Engineer: A loop threonine on our target, a HicA family toxin from a type II toxin-antitoxin system, meets both chains of the starting antibody Fv.

The target is MPKLGPISLRVFIARMKKFGFAGPHQEGKHPYMVKETVTLTVPNPHDGEISQDLLIRLLRQAGITRAEWMNWEG

The starting Fv is VH: QVQLVQSGAEVKKPGSSVKVSCKASGYTFSINAISWVRQAPGQGLEYLGIILIIVDKANYNEKFKGRVTITADKSTSTAYMELSSLRSEDTAVYYCARSTHDDTGSLVAMDVWGQGTMVTVSS VL: DVVMTQSPLSLPVTLGQPASISCRSSQSIPEDSPFSGLYWFQQRPGQSPRRLIYKFSNRDSGVPDRFSGSGSGTDFTLKISRVEAEDVGVYYCMQLRGSRFTFGQGTKLEIK

Here is the predicted structure of the unmutated complex.
């Protein structure tokens, strides 16, 4: 049974690009990724890993359903 | 206080180009967006396009794609809209407006507007 | 492209009475997408437009509570519960889907 996250920050960024987000771009305190009119603040997790809870929130902000994320093939 | 100040009125001949400036102050220009809207005399609002300054990428109303160019200069906090191959139908007041992002990163459009720039195209 | 159709285009109203302006989109405007939005603007005579309602039903700071936005899908309404003299002007809805923005034609509100 496939499970959502955790994943490394590097893998998160790479997969977000596959969903059409550009970046990351640095402006001020935080890096951003951008798709269309949406900006997504890129997290800086302490251990370099994005937890399941944080990933769920990020996907909702990005407009990516769990099904879309889990069914992605590179 | 957040303010958008636009360049002055212009009178142009058909076939020429116009470039309107929009200087922003009172907020972080580089992480927000500038939209452009026009209004012909006695007519409604018509959207031209938006620039997402953080990625330096403009998106245009398809009606104007090929004639409109939207740019921004972070160093002067100024956005520009250039419209080429002008016709009498392009006579309008041109507005810039700031668009921001909420806490979730979703765009919240056009909360502060410039004073408008009258562009008159006459033969 | 999404077409936004307002009705009525001209709205004479007696002071103190309610007013209602309809905006219909040619395609659904999803509320649960970060890429979508629905807005209402007011333009008083001789002025730049002013945002009243953002993201479907949220009233901007400084906008009187007699203004409210409602609706979903393809049908949206701006209501003014009690029209005042300062409400004279033209009202526009605007949609966002993806990176494409479209205004309605405008509704001119006048005091009769």

Analyst: That is T37. All structures and binding outcomes here are computational estimates, and none has been measured. Numbering is sequential along each chain. HC and LC mark the antibody's heavy and light chains; unprefixed residues are the target's.

Engineer: Does the design with HC I54H and HC S106F lose affinity?

Analyst: Yes, predicted affinity falls sharply. HC I54 in CDR-H2 rests against E27 and Y32, while HC S106 in CDR-H3 grazes V38. The variant has no reliable pose, so lost hydrophobic packing and added bulk are only possible causes.

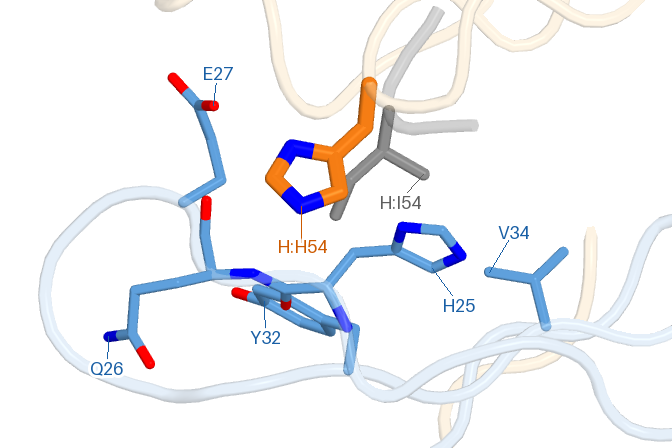
HC I54H is overlaid on the earlier pose, with the old side chain gray, the new one orange, and target residues including E27 and Y32 blue. The close-ups each come from a single predicted structure, whose polar contacts are dashed; the description keeps to bonds found in a majority of the models.

Engineer: Is LC F35Y worth synthesizing for tighter binding?

Analyst: Likely yes: predicted binding improves, making this the running best. The CDR-L1 ring keeps its contacts with K35, E36 and V38, and now also meets helical A62 and hydrogen-bonds to its backbone. The added hydroxyl plausibly anchors the ring. Elsewhere, HC H101 gains a hydrogen bond to T39, HC I31 reaches Y32, and HC I54 trades E27 for H25.

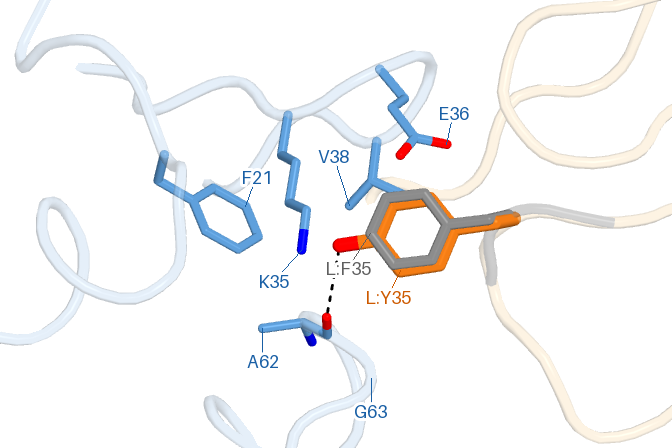
LC F35Y is shown with target K35, E36, V38 and A62.

Engineer: Do HC L52A and HC G105Q weaken or strengthen binding?

Analyst: They greatly weaken predicted binding, leaving no dependable pose. HC L52 in CDR-H2 brushes V34, E36 and T37, and HC G105 forms a backbone-to-backbone hydrogen bond with strand residue T39. Glutamine might disturb that pairing, but either mutation could be responsible.

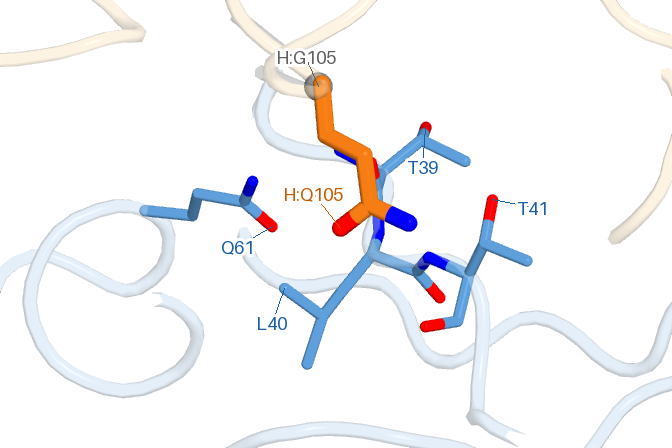
HC G105Q is overlaid on the earlier pose near target T39, L40 and Q61.

Engineer: Does pairing HC L52K with LC P34H cost affinity?

Analyst: Yes, a large loss is predicted, and the pose becomes uncertain. Lysine brings charge near V34, while histidine replaces a CDR-L1 proline nestled against V38, Q61 and G63. Either could fit poorly.

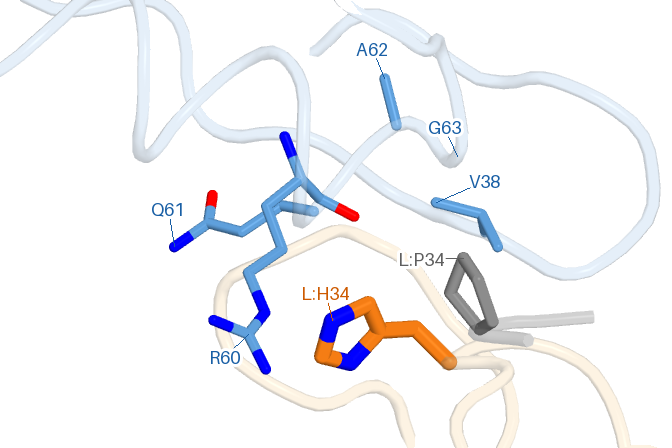
LC P34H is overlaid on the earlier pose near target V38, Q61 and G63.

Engineer: Is HC H101S worth making?

Analyst: No, it is expected to bind worse. This CDR-H3 histidine hydrogen-bonds to the T37 backbone and to T39, which it also lies against. Serine only skims T39 and is probably too short to bridge them.

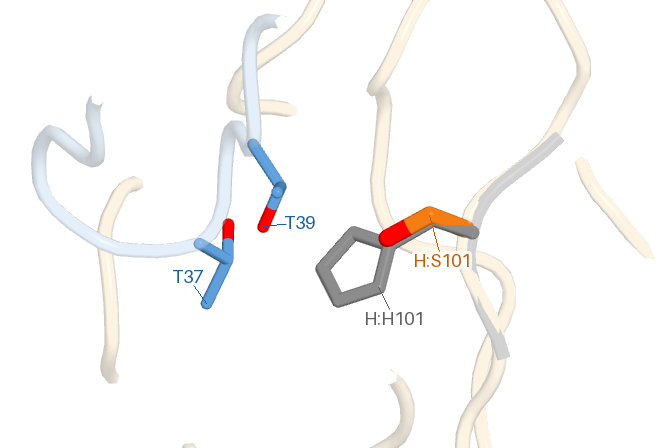
HC H101S is shown with target T37 and T39.

Engineer: Does HC I31V weaken or strengthen binding?

Analyst: Neither; predicted binding is about steady, and the running best stays. This CDR-H1 position keeps its contact with E27 but loses Y32, suggesting that isoleucine's extra reach adds little.

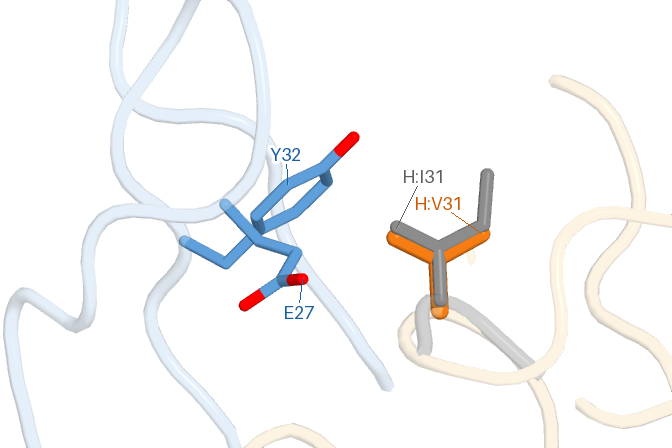
HC I31V is shown with target E27 and Y32.

Engineer: Does LC P34T lose affinity?

Analyst: Yes, computed affinity drops steeply, with no trustworthy pose. This mutation isolates the proline, whose rigid ring may shape the loop to fit V38, Q61 and G63.

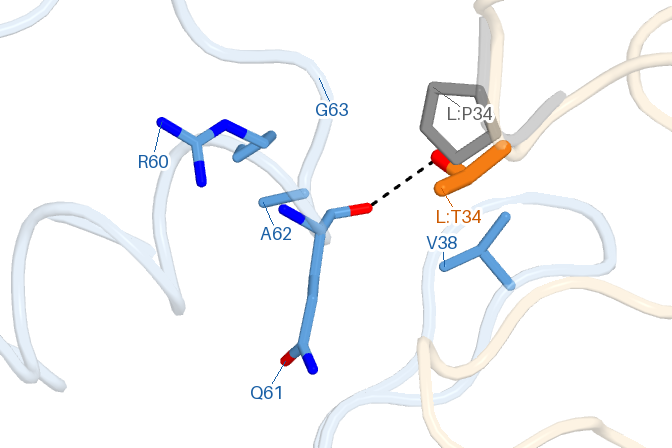
LC P34T is shown with target V38, Q61 and G63.

Engineer: Would HC L52I be worth synthesizing?

Analyst: Likely yes. It is predicted to bind better and becomes the running best, alongside LC F35Y. Both side chains only brush V34, E36 and T37, so the contacts don't explain the gain.

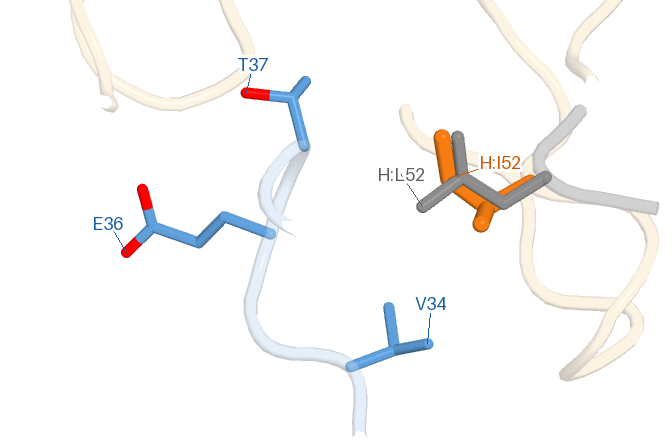
HC L52I is shown with target V34, E36 and T37.

Engineer: Which way do HC I31R and HC I52T move binding?

Analyst: They weaken it greatly in the prediction. Arginine keeps the contacts with E27 and Y32, even adding hydrogen bonds to Y32 and the E27 backbone. Threonine loses the light touch on T37, and HC T104 stops resting on Q61. Extra hydrogen bonds don't guarantee a gain, though neither mutation can be blamed alone.

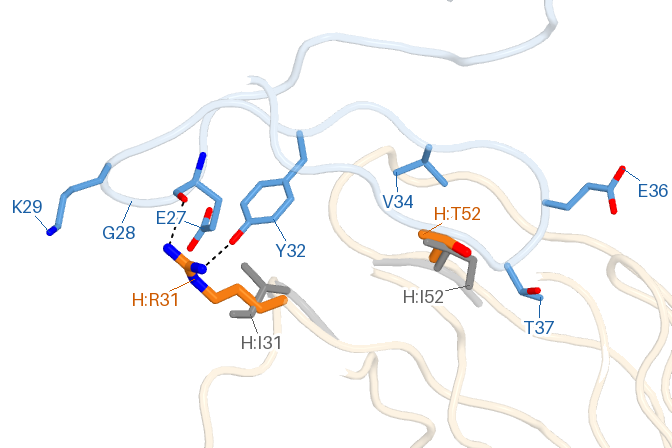
HC I31R and HC I52T are shown with target E27, Y32, V34 and T37.

Engineer: Does the design with HC T104G and LC G98K lose affinity?

Analyst: No, it gains predicted affinity, and both mutations join the running best. HC T104 leans on Q61, whereas glycine only grazes L40 and Q61. In CDR-L3, LC K98 loses glycine's backbone hydrogen bond to T37 and brushes E36. A more flexible CDR-H3 or attraction to acidic E36 might help, but the contacts don't settle it.

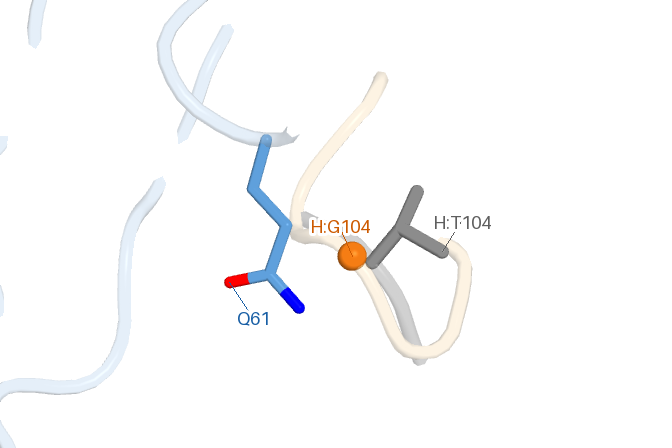
HC T104G is shown with target Q61.

Engineer: Is LC Y35K with LC S99K worth making?

Analyst: No, it is expected to bind far worse and has no reliable pose. LC Y35K removes the ring and the hydroxyl that reaches A62, placing positive charge near K35. LC S99K lengthens a side chain beside E36 and T37. Either could hurt.

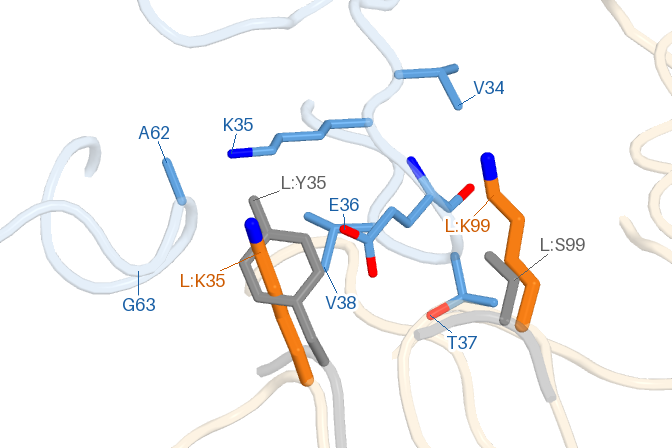
LC Y35K and LC S99K are overlaid on the earlier pose near target K35, E36, T37 and A62.

Engineer: Does LC S99H weaken or strengthen binding?

Analyst: It weakens modelled binding. Serine and histidine both just skim E36 and T37, so the contacts offer no clear cause.

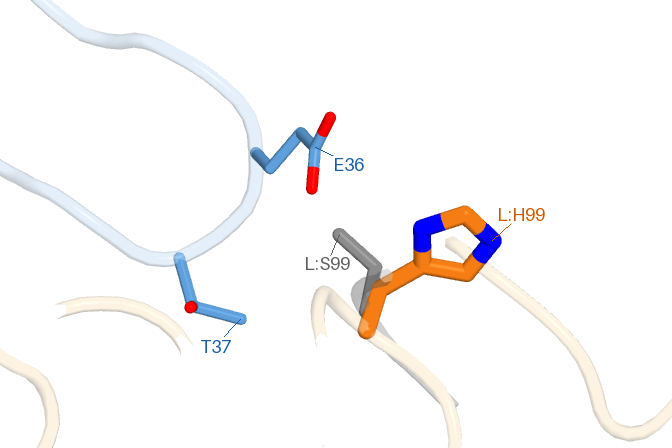
LC S99H is shown with target E36 and T37.

Engineer: Does HC H101L give up affinity?

Analyst: Yes, the predicted loss is large, and the pose is unresolved. Leucine supplies bulk but cannot reproduce histidine's hydrogen bonds to T37 and T39. Taken with serine, that suggests this position needs both reach and polarity.

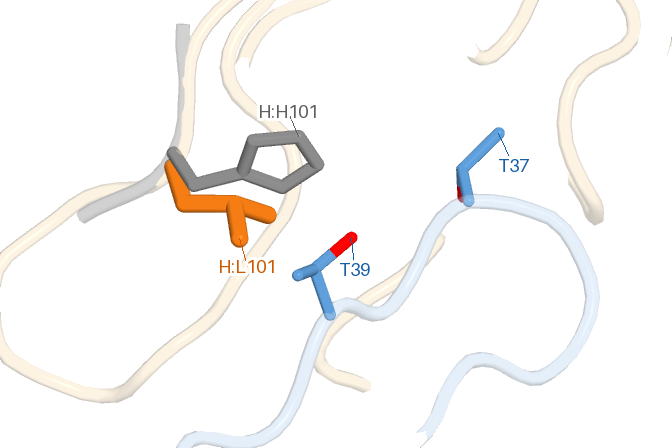
HC H101L is overlaid on the earlier pose near target T37 and T39.

Engineer: Should I synthesize HC H101D with HC L107N for tighter binding?

Analyst: No, predicted binding is far worse. Histidine's hydrogen bonds disappear, as does leucine's packing against T37, and neither replacement holds a lasting target contact. Aspartate may be too short and asparagine too polar, but their effects aren't separated.

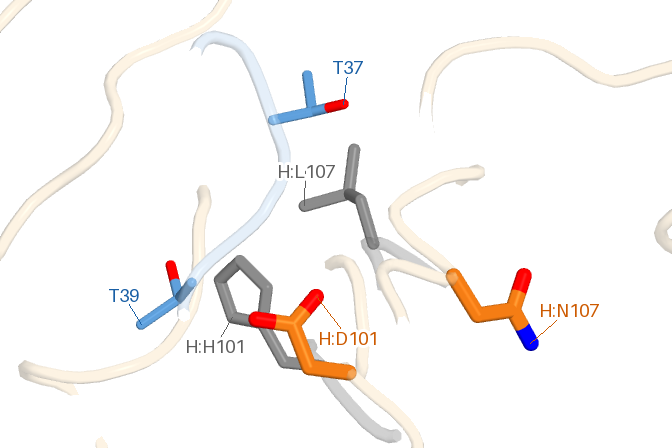
HC H101D and HC L107N are shown with target T37 and T39.

Engineer: Do HC I31L and LC Y35T strengthen or weaken binding?

Analyst: They sharply weaken computed binding, leaving no dependable pose. Leucine changes the branching beside E27 and Y32, while threonine probably cannot span K35, V38 and A62 as tyrosine does. Losing the ring is a plausible but unisolated cause.

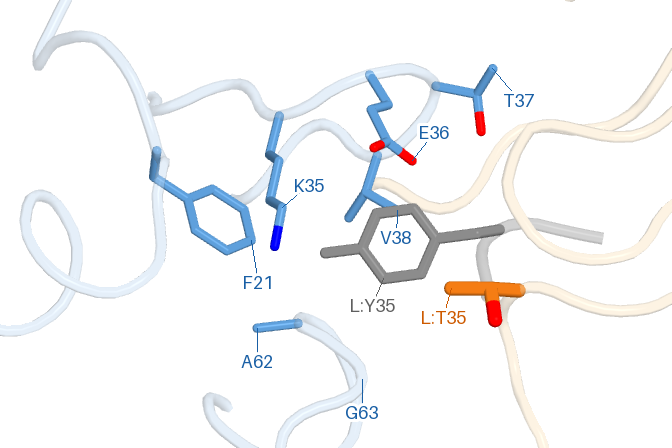
LC Y35T is shown with target K35, E36, V38 and A62.

Engineer: Which design is best overall?

Analyst: The one carrying HC L52I, HC T104G, LC F35Y and LC G98K. It is predicted to bind far better than the start, with a confidently modelled interface.

Its sequence is VH: QVQLVQSGAEVKKPGSSVKVSCKASGYTFSINAISWVRQAPGQGLEYLGIIIIIVDKANYNEKFKGRVTITADKSTSTAYMELSSLRSEDTAVYYCARSTHDDGGSLVAMDVWGQGTMVTVSS VL: DVVMTQSPLSLPVTLGQPASISCRSSQSIPEDSPYSGLYWFQQRPGQSPRRLIYKFSNRDSGVPDRFSGSGSGTDFTLKISRVEAEDVGVYYCMQLRKSRFTFGQGTKLEIK

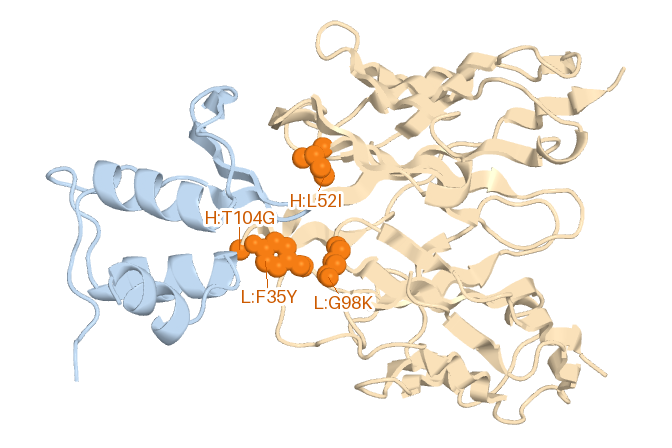
The final complex shows the target in pale blue, the antibody in pale orange, and side chains that differ from the start as orange spheres.

Engineer: What does this target want from a binder?

Analyst: The predictions favor a CDR-H3 that grips T37 and T39, with histidine at HC 101 for hydrogen bonds, glycine at HC 105 for backbone pairing and leucine at HC 107 for packing, though only the histidine is varied alone. In CDR-L1, they favor proline at LC 34 against V38 and G63, and tyrosine at LC 35 to reach the A62 backbone.

Isoleucine is preferred at HC 52, which rests on T37 in the final model. Hydrophobic HC I54 and HC V55 cover H25, Y32 and V34, while E27 takes a hydrogen bond from HC S30 and a salt bridge from framework HC K74. HC 31 accepts isoleucine or valine, and HC G104 and LC K98 are favored as a pair.

The predictions argue against serine or leucine at HC 101, threonine at LC 34 and histidine at LC 99. Less directly, through paired mutations, they also discourage small or polar residues at HC 52 and removing the ring at LC 35.